# Designing an antibody Fv against F40H6.5

The target is putative uncharacterized protein F40H6.5 from Caenorhabditis elegans: RMVNFANVMEVGDNITITGHIWQNASESTFNLYVGMDPKYLQSYISIHINMRWATDGIVYNYFWGMWNYQFESYSTRPFSRGLPYVLSVVRGINYYDVYGNGQFIKKFGIIGSVALHQVGAMYGYQQWNIDTVKMN

The starting Fv, with heavy (H:) and light (L:) chains each numbered sequentially: VH: QVQLVQSGAEVKKPGASVKVSCKASGYTFTSSYAMAWVRQAPGQGLEWMGLINPSGGSTWYAQKFQGRVTMTRDTSTSTVYMELSSLRSEDTAVYYCARGPYSSSYYEGTNWFDPWGQGTLVTVSS VL: EIVLTQSPDFQSVTPKEKVTITCQASQSIGSYLLWYQQKPDQSPKLLIKYASQSFSGVPSRFSGSGSGTDFTLTINSLEAEDAATYYCQQYYSTPWLTFGGGTKVEIK

Folding the sequences together gives this model.
């Protein structure tokens, strides 16, 4: 599910998505995109949040023409296959605070060149349903 | 059968510019794949120059070539171009185009180049 | 910048013998390492991804191993068509995609 924002995401803004993870999920992904009308496959990703259901973790990164695996970071996840979830992402000055099911799970730093760019869309995809999207 | 076919060899004088073409076939040119340029001087290793995203035309250049290299594309002919200006004798090399990276949902393993073009020899001599 | 140091620069090897090529990274790159083969007058050809995973159509005599900073490409029984230069490439850090200096393998 893709949502173009009416206005760029500002410092302090919060995006909350709710839904349900598929019983047999292998991956589930949430991205915030640079720009107001991204072309999914070619646009820069300010934060990439990837649930790899074969492991206990969430992988975080950004995309700037290529993936930077050196910047890759991890957290544990409060989410389980076949269960509902709540994911919240809060924009800071040069970071995102990520919350899962109401609990803080990750502070993801935004590198300086990416932090200068306006975030204007989200896309959630792969093996989860996104039932609601709420912005403050 | 994905193919990348490059323009022919060129001989240039110092201070000139060269523009090498790379025509893609066998896949959707404006899909998830970027196109990279890599050069190889005689008897030397491989050196990454930059990449272009054919869909939007966005480019990323290696710092060494910033200000001298320009990469463009023509979506109607499925062709990318690499232009290198202010040529020097040390720019004598085989210039390759190569397809990649892929920006799809498969996060791992997308930062490699496959296939490669046949290469274009650029010789810079006085 | 991540520097990849390949060893040896050159090997002359009797057919059917084992070839071992090493690649050492200046910092840990996990398993984000590629191996390429470049035959004379040809473009590079991808052999191994993720340090140890063969690409389609690569003969089983080629194998990769290692993680962190130390990586190895092995040709278990050298064939005549394997005479080539072999390059490692890291894909761990961008925009710093870098190649090793190469290892030339010749038939003795």
């Amino acid at each position: 599910r893709m949502v173009n924002f009416a206005n760029v995401m500002e410092v302090g803004d919060n995006i909350t998505i709710t839904g349900h993870i598929w019983q047999n999920a292998s991956e589930s992904t949430f991205n915030l995109y640079v720009g107001m009308d991204p072309k999914y496959l070619q646009s820069y990703i300010s934060i990439h949040i990837n649930m790899r259901w074969a492991t206990d973790g969430i992988v975080y990164n950004y995309f700037w023409g290529m993936w930077n695996y050196q910047f890759e970071s991890y957290s544990t996840r409060p989410f389980s296959r076949g269960l509902p979830y709540v994911l919240s992402v809060v924009r800071g000055i040069n970071y995102y605070d990520v919350y899962g099911n109401g609990q803080f799970i990750k502070k993801f730093g935004i590198i300086g060149s990416v932090a200068l760019h306006q975030v204007g869309a989200m896309y959630g995809y792969q093996q989860w349903n996104i039932d609601t999207v709420k912005m403050n | 059968q994905v193919q990348l076919v490059q323009s022919g060899a060129e001989v240039k004088k110092p201070g000139a510019s060269v523009k090498v073409s790379c025509k893609a076939s066998g896949y959707t040119f404006t899909s998830s794949y970027a196109m990279a340029w890599v050069r190889q001087a005689p008897g030397q290793g491989l050196e990454w120059m930059g990449l272009i995203n054919p869909s939007g035309g966005s480019t990323w250049y290696a710092q060494k070539f910033q200000g001298r290299v320009t990469m463009t594309r023509d979506t109607s002919t499925s062709t990318v171009y690499m232009e290198l200006s202010s040529l020097r004798s040390e720019d004598t090399a085989v210039y390759y185009c190569a397809r990649g990276p892929y920006s799809s949902s498969y996060y791992e393993g997308t930062n490699w180049f496959d296939p490669w073009g046949q290469g274009t020899l650029v010789t810079v001599s006085s | 910048e991540i520097v990849l140091t390949q060893s040896p620069d050159f090997q002359s090897v009797t057919p059917k013998e084992k070839v071992t090529i090493t690649c050492q990274a200046s910092q840990s790159i996990g398993s984000y390492l590629l191996w390429y083969q470049q035959k004379p007058d040809q473009s590079p050809k991808l052999l191994i991804k993720y340090a140890s995973q063969s690409f389609s159509g690569v003969p089983s005599r080629f194998s990769g191993s290692g993680s962190g900073t130390d990586f190895t490409l092995t040709i278990n029984s050298l064939e005549a068509e394997d005479a080539a230069t072999y390059y490692c490439q890291q894909y761990y850090s961008t925009p710093w995609l870098t190649f090793g200096g190469g290892t030339k393998v010749e038939i003795k």

All structures and binding outcomes here are computed predictions, not measurements.

## Step 1

What does H:p.Tyr106Trp + H:p.Trp112Tyr + H:p.Pro115Tyr + L:p.Trp96Pro do to the starting design?

Predicted affinity rises sharply, making this variant the incumbent. The starting Fv could not be placed reliably on the target; now the backbone of H:Trp106, in CDR-H3, hydrogen-bonds to target Trp67. The other new residues, in CDR-H3 and CDR-L3, make no lasting contact. They may shape the loops, but no single mutation can be credited.

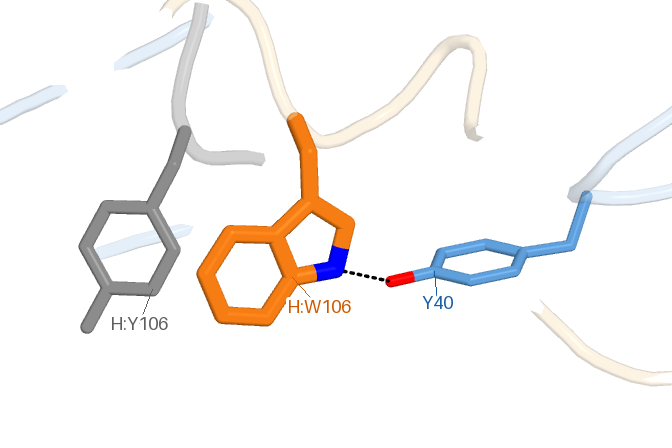
H:p.Tyr106Trp near target Tyr40, with the old side chain gray, the new one orange and the target blue. Dashes in these pictures mark polar contacts in a single prediction; the discussion ignores those that don't recur across predictions.

## Step 2

How does H:p.Glu108Leu + H:p.Tyr112Trp + H:p.Tyr115Pro compare with the incumbent?

It ranks far lower and is discarded, with no dependable binding pose. Leucine cannot form the salt bridge that H:Glu108 made with target Arg52. That loss may matter, though the accompanying CDR-H3 reversions prevent a firm attribution.

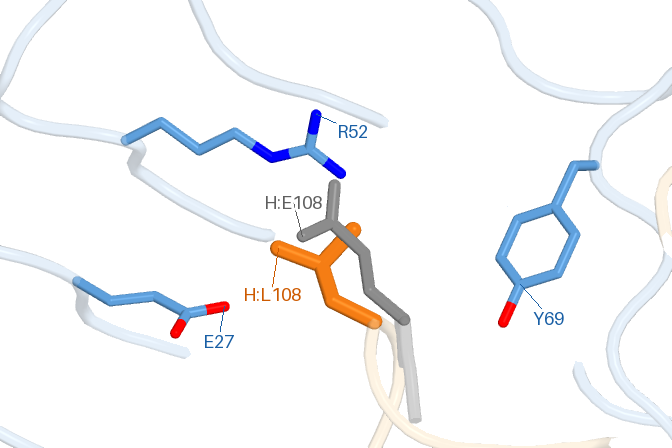
H:p.Glu108Leu with target Glu27, Arg52 and Tyr69.

## Step 3

What follows from H:p.Trp106Arg alone?

Predicted affinity is about level, so the incumbent stays. The pose shifts, and this residue's backbone hydrogen bond moves from target Trp67 to Tyr69. H:Trp60 gains packing against target Trp64 while H:Ser104 loses its bond to target Tyr40, so gains and losses may cancel.

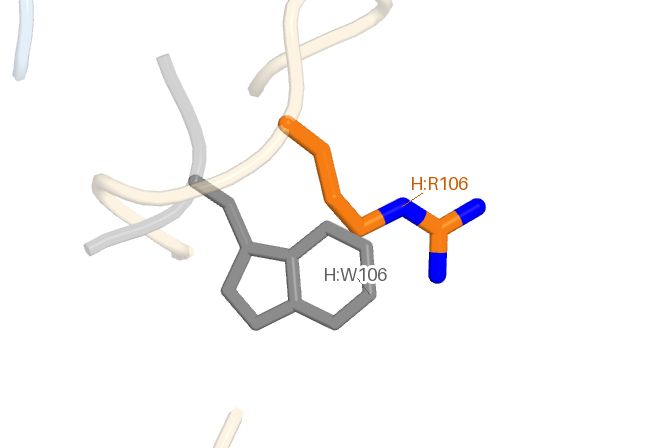
H:p.Trp106Arg, with the old binder superimposed on the new pose.

## Step 4

How does L:p.Thr94Phe, in CDR-L3, fare?

It ranks about the same and is not kept. Like threonine, phenylalanine lies against target Met66 and bonds to target Asn68 through its own backbone. The larger side chain adds packing on Asn68, but H:Tyr102 trades target Phe63 and Gly65 for Gln42, with no evident net benefit.

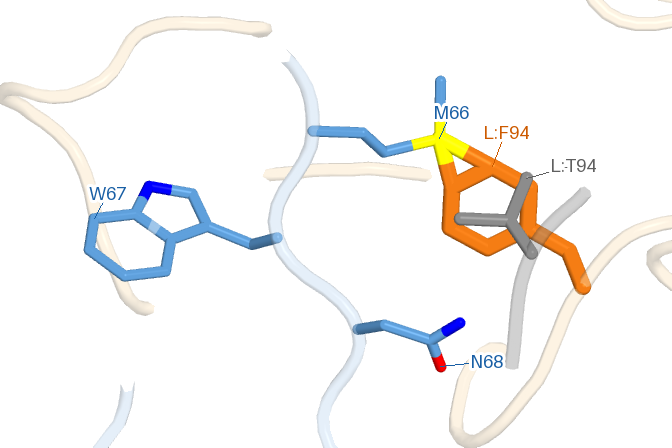
L:p.Thr94Phe with target Met66, Trp67 and Asn68.

## Step 5

What is the effect of H:p.Ser55Tyr + H:p.Ser103Asp?

The modelled interaction is essentially unchanged, and the incumbent stands. In CDR-H2, H:Tyr55 replaces serine's hydrogen bond to target Gln42 with packing, while H:Asn53 gains a bond to that glutamine. In CDR-H3, H:Asp103 loses the backbone bond to target Trp67 and only grazes it and Leu41.

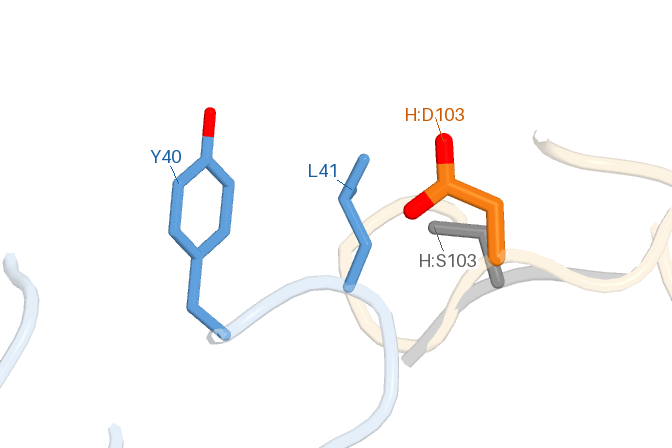
H:p.Ser103Asp with target Tyr40 and Leu41.

## Step 6

Where does H:p.Ser103Asp + L:p.Gly30Arg rank?

It ranks higher, and both mutations are carried forward. Where glycine made no lasting contact, L:Arg30 reaches from CDR-L1 to form a salt bridge with target Glu72 and a hydrogen bond to target Tyr74. H:Asp103 again gives up its backbone bond. The new charge pair is the likelier explanation, although neither mutation is tested alone.

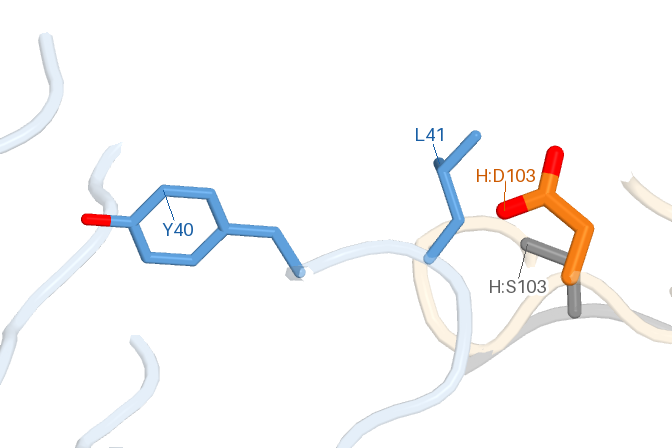
H:p.Ser103Asp beside target Tyr40 and Leu41.

## Step 7

What happens with H:p.Thr30His + H:p.Tyr102His + H:p.Thr110Trp + L:p.Leu97Ile?

Predicted affinity falls, and the set is dropped. H:Tyr102 rested against target Gln42, Phe63 and Gly65, whereas the smaller histidine only brushes Leu41 and Gly65. H:Thr110 lay against target Trp67; tryptophan instead covers Phe63, Gly65 and Met66. H:His30, in CDR-H1, remains peripheral, and L:Ile97 stays off the target. Rearranged CDR-H3 packing is a plausible but unproven cause.

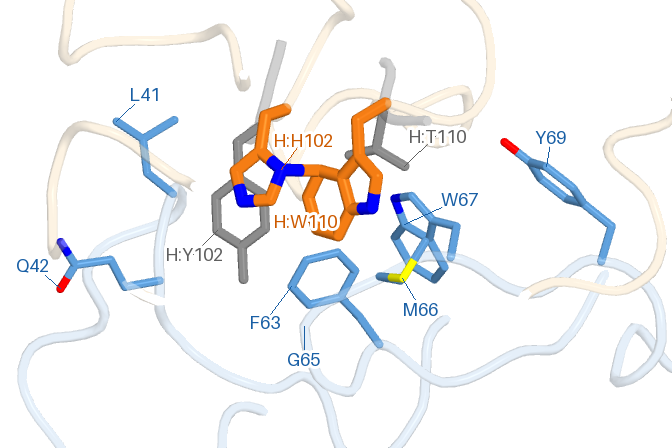
H:p.Thr110Trp + H:p.Tyr102His with target residues including Gln42, Phe63, Gly65, Met66 and Trp67.

## Step 8

How does the design respond to H:p.Trp60Asn + H:p.Tyr107Gln + H:p.Glu108Tyr + L:p.Tyr92Val + L:p.Thr94Ser?

It underperforms badly in silico and is rejected, with no reliable pose. In the incumbent, H:Tyr107 nestles among target His48, Asn61, Trp67, Tyr69 and Glu72, hydrogen-bonding to Asn61 and Glu72. H:Trp60 covers target Tyr44, Gly65 and Met66, and L:Tyr92 lies along target Tyr69 and Gln70. Removing these rings probably costs much of the fit, though their effects cannot be separated from changing L:Thr94, against target Met66, or H:Glu108, which by now only grazes target Tyr69.

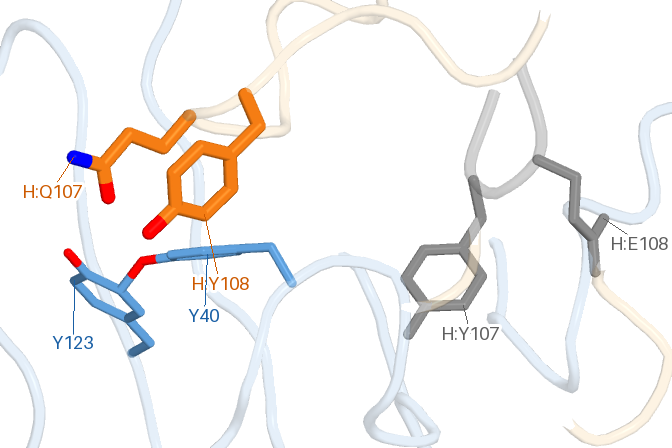
H:p.Tyr107Gln + H:p.Glu108Tyr with target Tyr40 and Tyr123, the old binder superimposed on the new pose.

## Step 9

What comes of H:p.Ser55Tyr + H:p.Ser105Lys + H:p.Trp106Arg + H:p.Tyr112Trp + H:p.Tyr115Pro?

The modelled interaction gets slightly stronger, giving a new incumbent. In CDR-H3, H:Lys105 keeps serine's contacts with target Tyr125, extends along Leu41 and Tyr123, and hydrogen-bonds to Tyr123. Its long, amine-tipped chain seems suited to that patch. H:Tyr55 swaps a hydrogen bond for packing against target Lys39 and Gln42, and H:Arg106 retains the backbone bond to target Trp67. The gain belongs to the whole set. The reversions, still out of contact, are tolerated here, which casts suspicion on H:p.Glu108Leu in step 2.

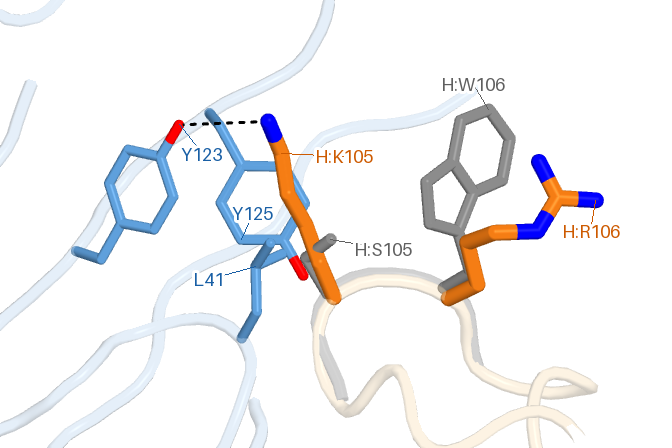
H:p.Ser105Lys + H:p.Trp106Arg with target Leu41, Tyr123 and Tyr125.

## Step 10

What does L:p.Pro95Tyr do in CDR-L3?

The ranking hardly moves, and proline stays. Proline only skimmed target Met66, whereas tyrosine settles against target Asn68. Neighbouring L:Thr94 loses its backbone bond to that asparagine, perhaps offsetting the added packing.

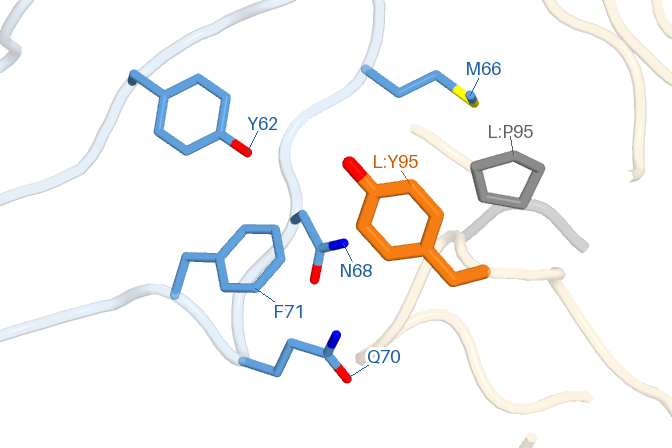
L:p.Pro95Tyr with target Tyr62, Met66, Asn68, Gln70 and Phe71.

## Step 11

How does H:p.Lys105Ser + L:p.Gln53Lys + L:p.Pro95Tyr perform?

It roughly ties with the incumbent in silico and is not adopted. H:Ser105 keeps the backbone bond to target Tyr125 but loses lysine's side-chain contacts. L:Tyr95 now meets target Phe71, possibly compensating, while L:Lys53 in CDR-L2 makes no lasting contact, like the glutamine before it.

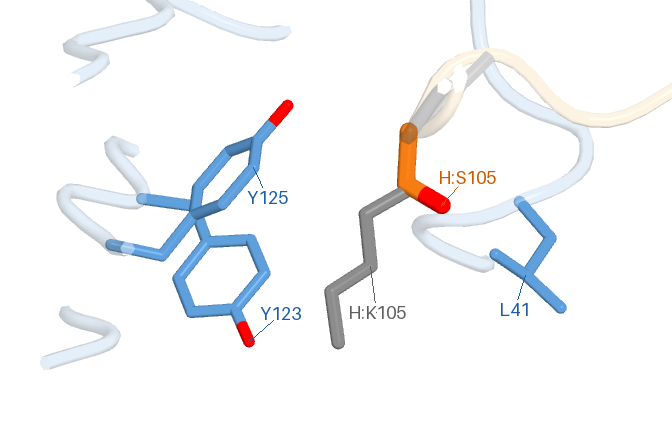
H:p.Lys105Ser with target Leu41, Tyr123 and Tyr125.

## Step 12

What is the result of H:p.Arg106Val?

The modelled interaction gets weaker, so arginine remains. Both residues bond to target Trp67 through their backbone, so direct contacts do not explain the drop. Beta-branched valine may distort the loop: H:Ser104 loses its backbone pairing with target Leu41, and H:Tyr102 leaves target Gln42, even as H:Glu108 regains its salt bridge to target Arg52.

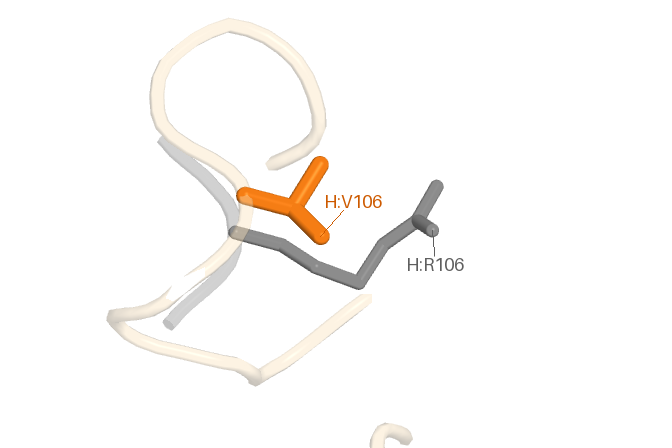
Close-up of H:p.Arg106Val.

## Step 13

Where does H:p.Ser104Leu, in CDR-H3, leave the design?

Predicted affinity falls steeply, and serine is retained. Serine hydrogen-bonds to the main chain of target Tyr40 and Leu41 while resting against Phe63. Leucine loses those bonds, instead packing on target Phe63 and Trp67 and bonding through its backbone to target Tyr125. Contacts also change across the heavy-chain loops, suggesting that this site needs a small hydroxyl-bearing residue.

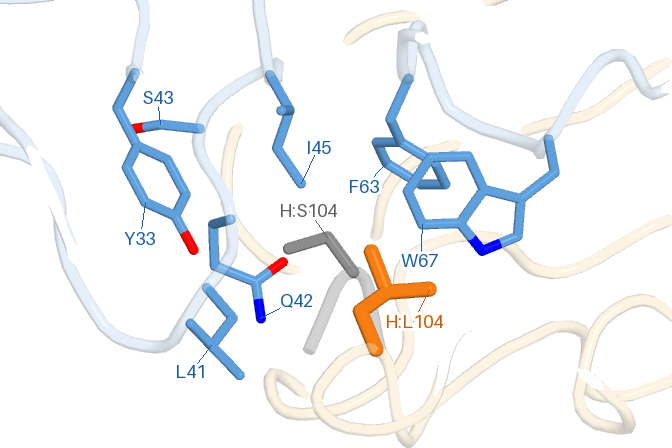
H:p.Ser104Leu with target residues including Leu41, Gln42, Phe63 and Trp67.

## Step 14

How does H:p.Ser58Arg + H:p.Lys105Ser compare?

It ranks slightly lower and is set aside. In CDR-H2, H:Arg58 turns a glancing contact with target Tyr44 into a hydrogen bond. H:Ser105 holds target Tyr125 but no longer reaches Leu41 or Tyr123. That loss may outweigh the new bond, though neither mutation is isolated.

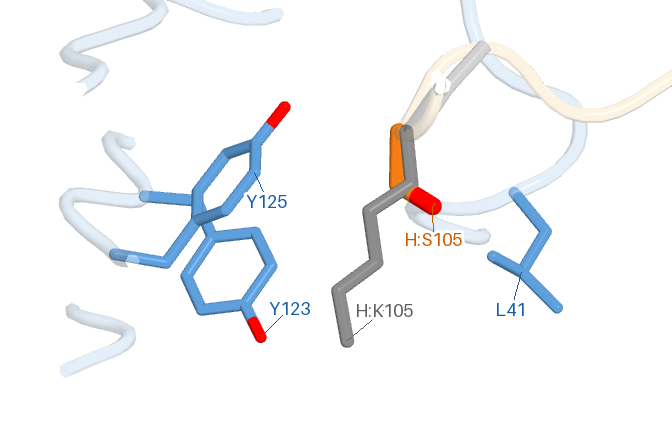
H:p.Lys105Ser beside target Leu41, Tyr123 and Tyr125.

## What the predictions favor

The best design comes from step 9: VH: QVQLVQSGAEVKKPGASVKVSCKASGYTFTSSYAMAWVRQAPGQGLEWMGLINPYGGSTWYAQKFQGRVTMTRDTSTSTVYMELSSLRSEDTAVYYCARGPYDSKRYEGTNWFDPWGQGTLVTVSS VL: EIVLTQSPDFQSVTPKEKVTITCQASQSIRSYLLWYQQKPDQSPKLLIKYASQSFSGVPSRFSGSGSGTDFTLTINSLEAEDAATYYCQQYYSTPPLTFGGGTKVEIK

It carries H:p.Ser55Tyr + H:p.Ser103Asp + H:p.Ser105Lys + H:p.Tyr106Arg + L:p.Gly30Arg + L:p.Trp96Pro. It ranks far above the start, with a moderately confident predicted interface.

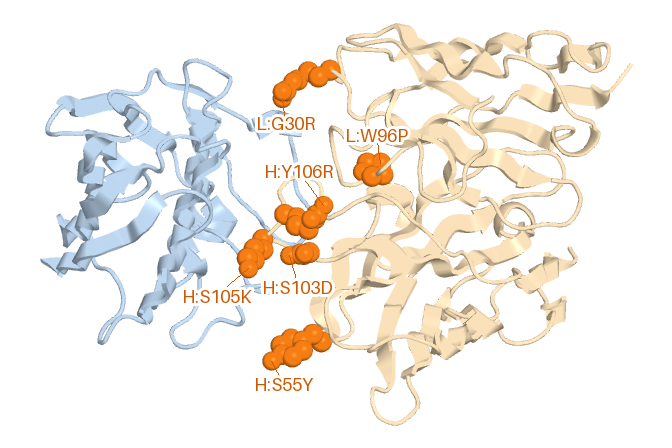
The final complex, with the target pale blue, the binder pale orange and side chains that differ from the start as orange spheres.

The predictions favor an interface centred on CDR-H3. Small, polar H:Ser104 bonds to the backbone of target Tyr40 and Leu41, while H:Tyr107 supplies a ring for packing and a hydroxyl for target Asn61 and Glu72. Aromatic H:Trp60, H:Tyr102 and L:Tyr92 cover the target stretch from Phe63 to Gln70.

Long, positively charged side chains appear useful at L:Arg30, opposite target Glu72, and more tentatively at H:Lys105, against target Tyr123 and Tyr125. Arginine and tryptophan rank alike at H:106.

The models argue against leucine at H:104, valine at H:106 and, on evidence from combined mutations only, shrinking the interface aromatics or replacing H:Glu108. Extra aromatic bulk at L:94 or L:95 brings no predicted gain.